Designing a minibinder against molybdopterin synthase

Our starting design is a 91-residue minibinder with four helices, set against the catalytic subunit of molybdopterin synthase from Rheinheimera. All the structures and binding effects we discuss are computed, not measured.

Here is the target: MPSAPADYQLICRIQHDDFSLEQEYQALLRPDCGAVVLFSGLVREQFQAEPADSLQALELEHYPGMTERAITAIAEQAATRFNVRTITVIHRVGLLSTGAQIVLVGVASAHRADAFSACELIMDFLKNQVPIWKKAHFHSQAQWVDAKATDQAAAARWVQENTL

And here is the starting design: GLSEEGRRLIEEAEAEFEELRAKLLREVEAKNPNYPKGPRMSLRMLSRLSPESRRQQQEFLNRLWAIARKISRNGEEPPEDLFRMILYLVP

Structure prediction before any mutation:
């Protein structure tokens, strides 16, 4: 028998519905953890000289099963490297208007350095290592711009910067 | 995942994956001949790769995700071999 149970818990959810930062904060609280870090990624409104070209919504697709497994693998790497007790990753999919919450990464640990580092590692890998595809919707065009169809996938760069 | 196109994409990817995997392992072993091998790439292995090798890993992972998306949008179920390749490359 292992001499101690695993200290690490992972909560991973891919969902269409919004989530409550307060509820997720409360769920991270543990008597043996003195630190909680939350990171929230949002759909950022970008002001431009022509407001009709502003980002209106971000449409997110994922691959059920694979997306969850990829996020789990990333969280496990963070938990292997840093002494953390709980990791929460919630990622939304579907159509998200500007200002909407996209992603939450929450980490609970005894000491703050582990929580900060784990959260940063997880976000760095989520940016490039999971199957979530993004399509931007702008005011100014009747035509949708597929991020794959253009070398100037401004929405993809925008969201990647915003989620950090 | 049972269409002839989907199967050919997976078979081609698998051959390239094994070649890439072998290359990455040789690079790590050159720095530590006794490096333990596992069922997936670790952060320790990633840290021992050159920037070029890390870019190659990321680019190939992106291609695997593109294949997965194509299979999914065709209403097909991705084969386990695709899952294994993807999960190996996600650290």
């Amino acid at each position: 028998m292992p001499s101690a149970p695993a200290d690490y818990q992972l909560i991973c959810r891919i969902q269409h519905d919004d989530f409550s930062l307060e509820q997720e904060y409360q769920a991270l609280l543990r008597p043996d953890c003195g630190a909680v870090v939350l990171f929230s990624g949002l759909v950022r409104e970008q002001f431009q000289a022509e407001p009709a070209d502003s980002l209106q919504a971000l449409e997110l697709e994922h691959y059920p099963g694979m997306t969850e497994r990829a996020i789990t693998a990333i969280a496990e790497q963070a938990a292997t490297r840093f002494n953390v007790r709980t990791i929460t990753v919630i990622h939304r999919v579907g159509l998200l208007s500007t200002g909407a919450q996209i992603v939450l990464v929450g980490v609970a640990s005894a000491h703050r350095a582990d929580a900060f580092s784990a959260c940063e590692l997880i976000m760095d890998f989520l940016k490039n290592q999971v199957p979530i595809w993004k399509k931007a919707h702008f005011h100014s065009q009747a035509q949708w711009v597929d991020a794959k169809a253009t070398d100037q996938a401004a929405a993809a760069r925008w969201v990647q910067e915003n989620t950090l | 995942g049972l269409s002839e196109e989907g199967r050919r994409l997976i078979e081609e990817a698998e051959a390239e994956f094994e070649e890439l995997r072998a290359k990455l392992l040789r690079e790590v072993e050159a720095k530590n001949p006794n490096y333990p091998k596992g069922p997936r790439m670790s952060l320790r292995m990633l840290s021992r790769l050159s920037p070029e090798s890390r870019r190659q890993q990321q680019e190939f992972l992106n291609r695997l995700w593109a294949i997965a998306r194509k299979i999914s949008r065709n209403g097909e179920e991705p084969p386990e071999d695709l899952f294994r390749m993807i999960l190996y490359l996600v650290p």

The binder rests mainly on its third and fourth helices. Its Trp65 lies against the target's Met66, Ala70, Val130 and Pro131, while its Ala68, Ser72 and Pro78 gather around the target's Tyr63. Salt bridges link binder Arg40 to target Glu76, and binder Arg73 to target Glu61. Each mutant is made from the best design so far, which we call the working design, and substitutions always refer to the binder.

1. We begin with R69K in the third helix, where the binder's Arg69 rests on the target's Trp133. The predicted verdict on binding is neutral, so arginine stays. Lysine keeps that contact, probably because it offers the ring a similar long carbon stem, although binder Leu87 loses touch with the target's own Arg69.

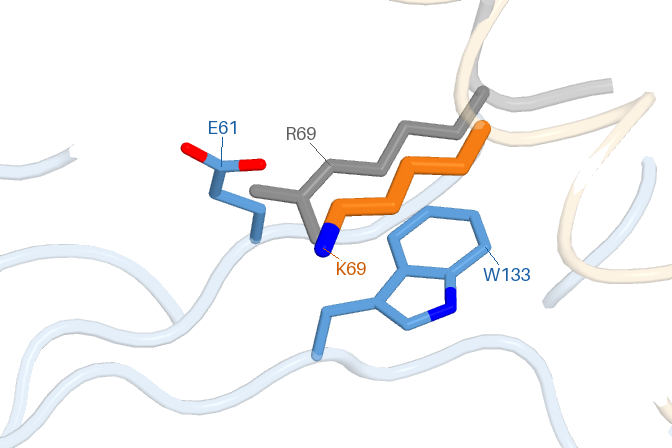
R69K beside the target's Glu61 and Trp133, with the old side chain gray, the new one orange and target residues blue. Only one of the repeated predictions is pictured each time, with dashes for its possible hydrogen bonds; the text counts only contacts that most of the models share.

2. R40L replaces the loop arginine that pairs with target Glu76. The computed affinity about equals that of the working design, which we keep. Leucine finds no steady partner, the pose shifts, and several contacts lapse, including binder Gln58's hydrogen bond to target Gln129. The salt bridge seems dispensable here, perhaps because water competes for such charges.

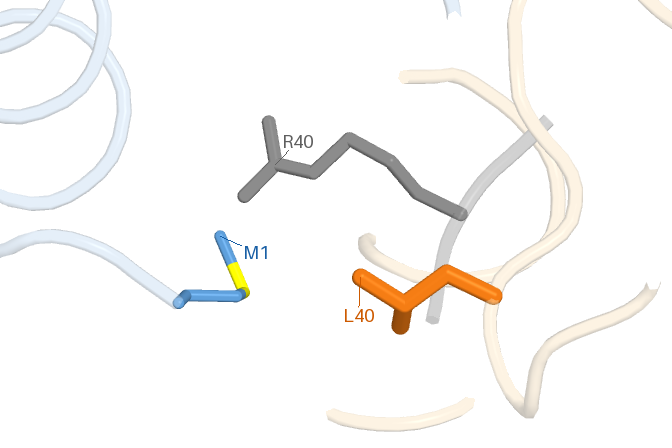
R40L near the target's Met1, with the old binder laid onto the new pose.

3. A66G alters a third-helix alanine that has no lasting target contact. In the model, this form performs on a par with the working design and is set aside. Glycine makes no contact either, though binder Ser47 now meets target Val159. Glycine tends to loosen helices, but no cost is apparent here.

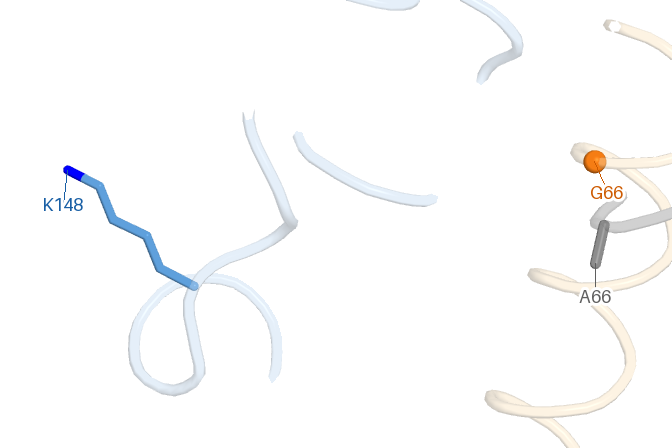
A66G with the target's Lys148.

4. F83N/L87K changes two fourth-helix residues: Phe83, which covers target Gly65, Met66 and Arg69, and Leu87, which also touches that arginine. Its predicted binding is about the same as the working design's, so neither is adopted. Asn83 only grazes target Met66 and Arg69, and Lys87 has no steady partner. Binder Arg73 also loses its salt bridge, and binder Leu82 leaves target Met66. The contacts do not explain why these losses cost so little.

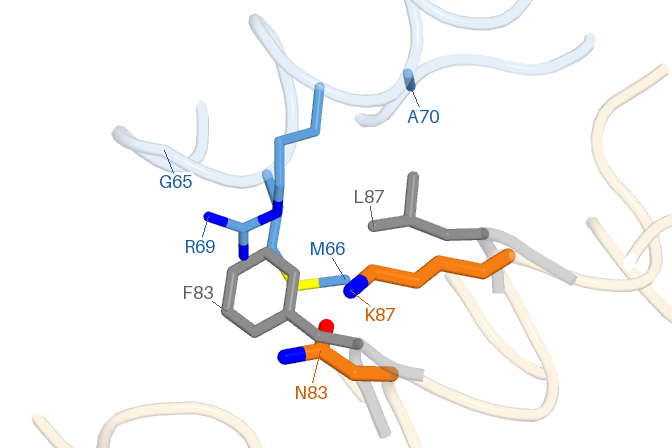
F83N/L87K with the target's Gly65, Met66, Arg69 and Ala70.

5. R69F puts an aromatic ring in place of the binder arginine lying on target Trp133. The computed verdict is neutral, and the working design stands. Phenylalanine reaches both Trp133 and Trp144 on the target, while binder Trp65 slips off target Ala70. With arginine, lysine and phenylalanine faring alike, this position seems not to depend on positive charge.

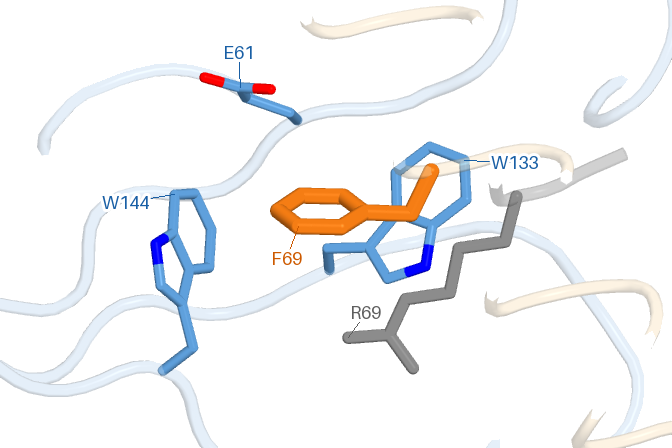
R69F with the target's Glu61, Trp133 and Trp144.

6. P91V changes the binder's last residue, a proline resting on target Phe125. Its predicted affinity far exceeds that of the working design, and we carry it forward. Valine nestles against target Gln77, Phe125 and Gln129, and its backbone hydrogen-bonds to Gln129. Unlike proline, valine has a backbone NH and is not locked in a ring, which may help the tail seat itself. Elsewhere, binder Gln58 switches its hydrogen bond from target Gln129 to Asn128, and binder Trp65 gains target Trp133.

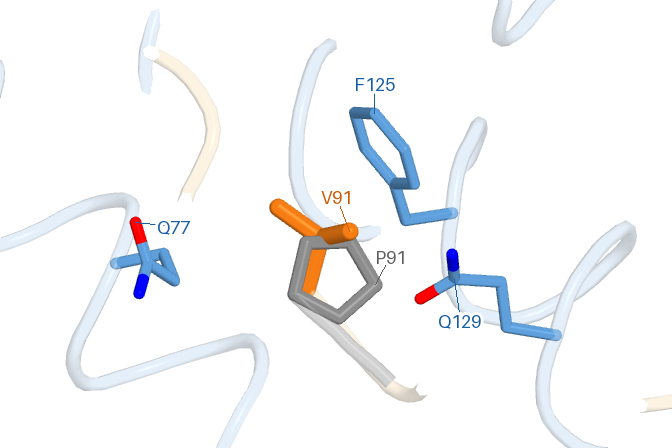
P91V with the target's Gln77, Phe125 and Gln129, the old binder laid onto the new pose.

7. S47Y enlarges a second-helix serine that now touches target Val159. This form is predicted to bind worse than the working design, so serine stays. Tyrosine spreads across target Val159, Gln160 and Glu161, so the contacts alone do not explain the decline. Perhaps a bulky ring is awkward beside this partly polar stretch.

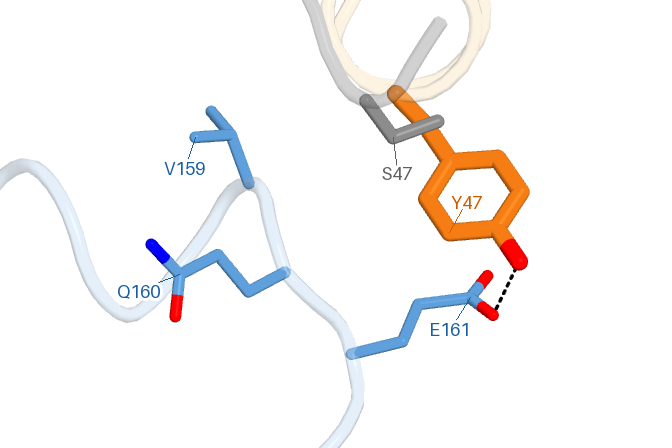
S47Y with the target's Val159, Gln160 and Glu161.

8. E18Q removes a charge from the first helix, where Glu18 has no steady target partner. Set against the working design, its computed binding is essentially indistinguishable, and we move on without it. Glutamine has no partner either, presumably because the position is too far from the interface.

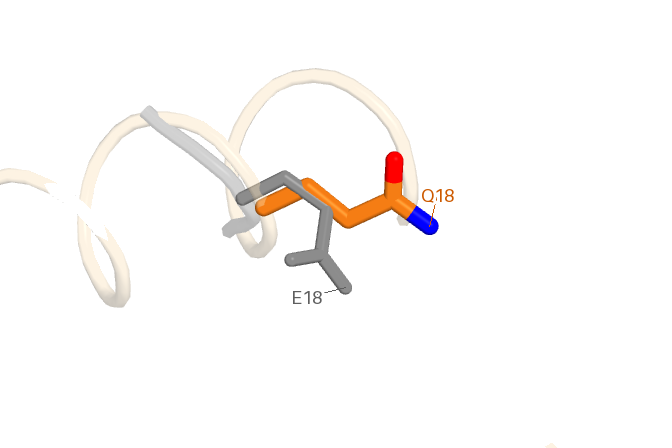
E18Q, with no target residue close enough to be drawn.

9. R54D/L87V alters third-helix Arg54, which leans on target Val159, and fourth-helix Leu87, now against target Met66 and Arg69. The predicted verdict is strongly unfavorable, and both are dropped. Neither new residue holds a steady contact. The pose shifts, binder Arg40 loses its salt bridge, and binder Leu46 leaves target Val159, with new contacts along the third helix evidently failing to compensate. Both replacements may be too short, but we cannot divide the blame.

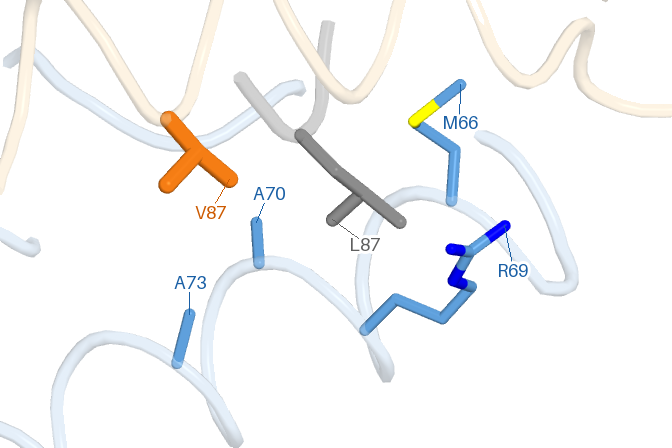
L87V with the target's Met66, Arg69, Ala70 and Ala73.

10. S72R lengthens the third-helix serine that sits against target Tyr63. Its modelled affinity exceeds that of the working design, so Arg72 joins Val91. Arginine keeps Tyr63 and extends to target Pro64. No salt bridge appears, which suggests that the benefit comes from laying a long side chain along this loop.

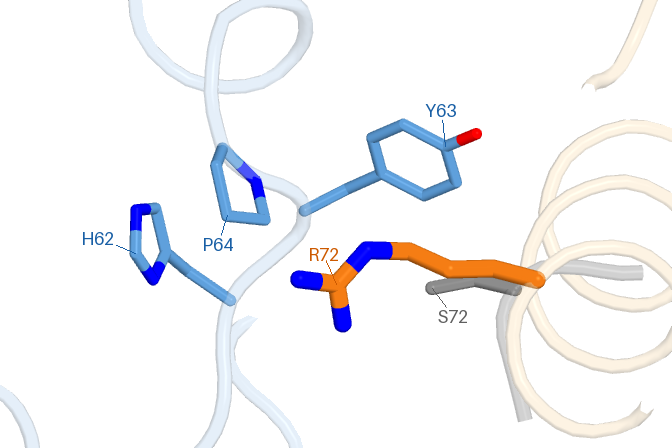
S72R with the target's His62, Tyr63 and Pro64.

11. R48K exchanges a second-helix arginine that only brushes target Glu161. The lysine form is expected to bind about as well as the working design, and is not retained. It does form a salt bridge with Glu161, but pairing these charges may barely repay the cost of stripping away their water.

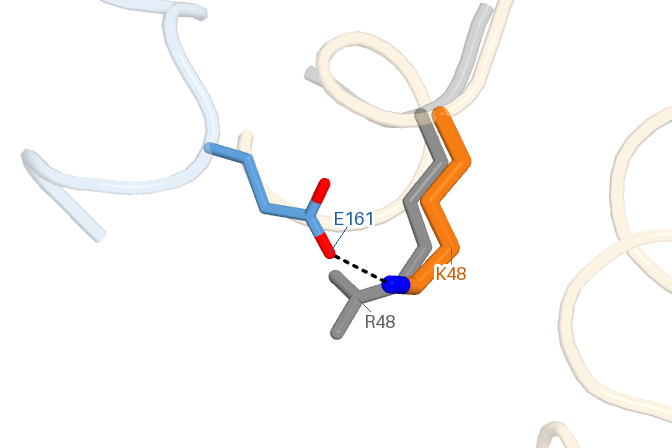
R48K with the target's Glu161.

12. V90Q changes the tail valine lying against Ala70 and Ile74 on a target helix. Its predicted binding is far inferior to the working design's, so valine stays. Glutamine hydrogen-bonds to the backbone of target Ala70 and touches Ala70 and Gln129, but gives up Ile74. Binder Trp65 also loses target Trp133 and its hydrogen bond to the Gln129 backbone. A polar amide probably suits this greasy spot poorly and unsettles its neighbors.

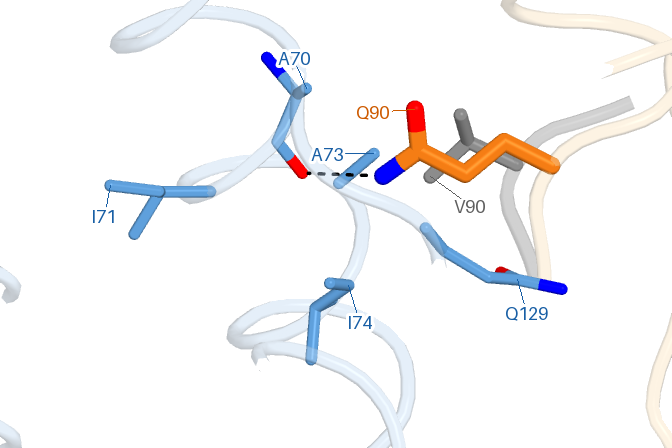
V90Q with the target's Ala70, Ile71, Ala73, Ile74 and Gln129.

13. R72L places leucine where the binder's arginine spans target Tyr63 and Pro64. The computed verdict is unfavorable, and we keep arginine. Leucine touches target Tyr63 and Trp133 but misses Pro64, while binder Gln58 and Trp65 lose their hydrogen bonds to target Asn128 and Gln129. Hydrophobicity apparently cannot stand in for reach.

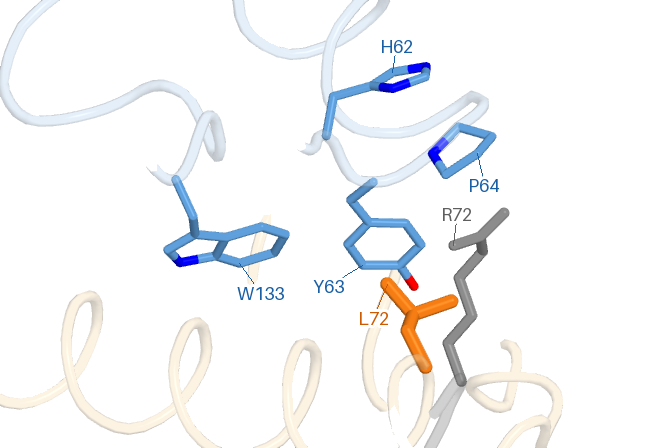
R72L with the target's His62, Tyr63, Pro64 and Trp133.

14. R72D reverses the charge of that same arginine over target Tyr63 and Pro64. Its predicted affinity trails that of the working design, which stands. Aspartate touches only Tyr63. Serine, leucine and aspartate all miss Pro64, so length is a consistent explanation, although positive charge may also contribute.

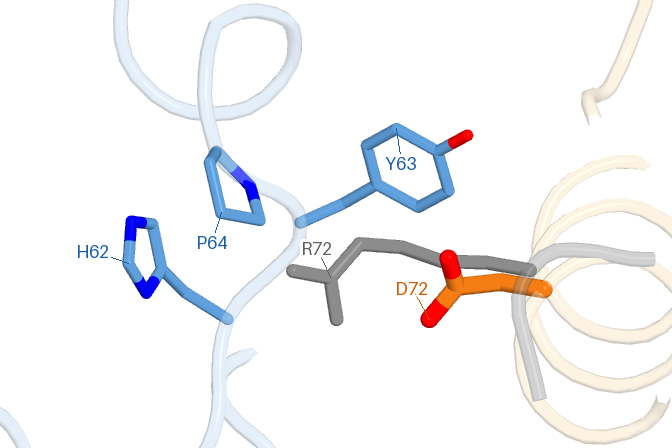
R72D with the target's His62, Tyr63 and Pro64.

15. L46A trims a second-helix leucine that contacts target Val159. In the model it performs on a par with the working design, so leucine remains. Alanine still touches Val159. Binder Val91 loses its packing against target Phe125 and Gln129, but binder Met41 gains a backbone hydrogen bond to target Gln77 and binder Leu43 meets target Arg81. These changes may roughly cancel.

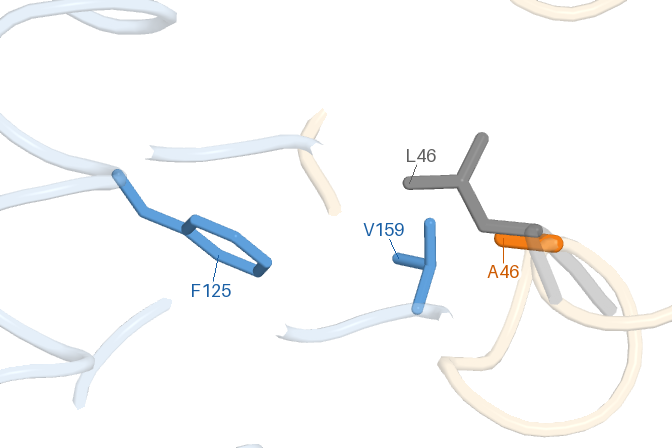
L46A with the target's Phe125 and Val159.

16. L87E introduces an acid where the binder's leucine lies on target Met66 and Arg69. Its computed binding is far inferior to the working design's, and it is discarded. Glutamate forms a salt bridge with that arginine but abandons the packing, and binder Val91 loses its packing on target Gln129. The charge pair seems a poor trade for nonpolar contact. Since lysine was tolerated alongside F83N, this sensitivity may depend on the particular charge or on the substitutions adopted since.

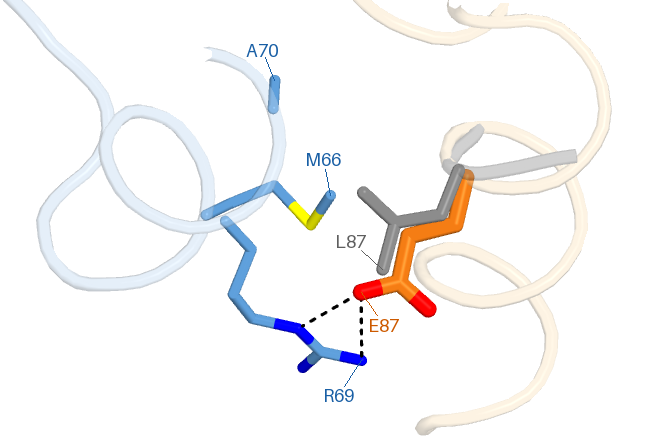
L87E with the target's Met66, Arg69 and Ala70.

17. P78A/L89F changes loop residue Pro78, which rests on target Tyr63, and fourth-helix Leu89, which only skims target Gln129. The predicted verdict is favorable, and both are carried forward. Ala78 keeps the Tyr63 contact and adds a backbone hydrogen bond to it, while Phe89 remains at the fringe of Gln129. Freeing a backbone NH is a plausible explanation, but neither substitution is tested alone, so the credit belongs to the pair.

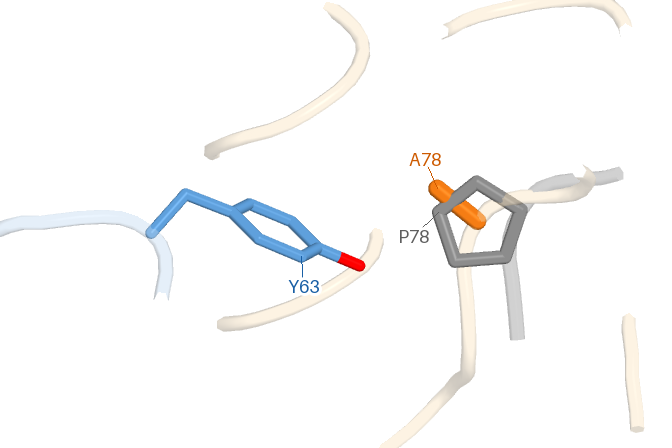
P78A with the target's Tyr63.

The best design overall is therefore S72R/P78A/L89F/P91V. It is predicted to bind far better than the starting design, with a confidently modelled interface.

Here is its sequence: GLSEEGRRLIEEAEAEFEELRAKLLREVEAKNPNYPKGPRMSLRMLSRLSPESRRQQQEFLNRLWAIARKIRRNGEEAPEDLFRMILYFVV

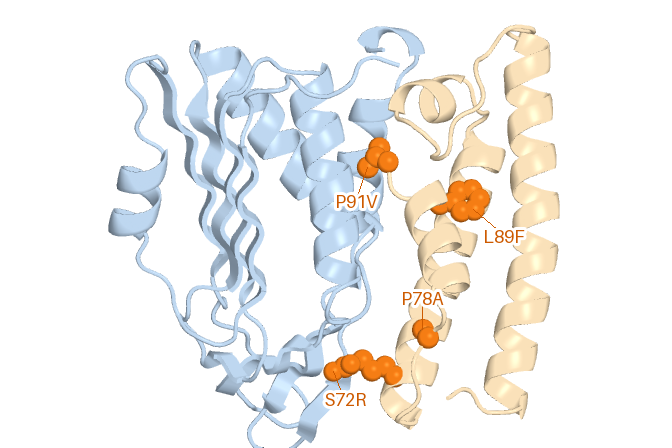
The final complex, with the target pale blue, the binder pale orange and side chains that differ from the start as orange spheres.

So what does this target want? The predictions favor a compact hydrophobic tail on the binder: Val90 against target Ala70 and Ile74, and Val91 against target Ile74, Gln77, Phe125 and Gln129, with a backbone hydrogen bond to Gln129. At the target's Tyr63 and Pro64, they favor the long arginine at binder position 72, with Ala78 nearby, supported only in combination with Phe89. Between these sites, binder Trp65, which is never varied, covers target Met66, Ala70, Val130, Pro131 and Trp133, and binder Leu87 is best kept on target Met66 and Arg69.

The predictions leave latitude at binder positions 18, 40, 46, 48, 66 and 69. They argue against proline at 91, glutamine at 90, glutamate at 87, the shorter side chains tried at 72, tyrosine at 47 and the R54D/L87V pair. Above all, they favor preserving close nonpolar packing over trading it for a side-chain hydrogen bond or salt bridge.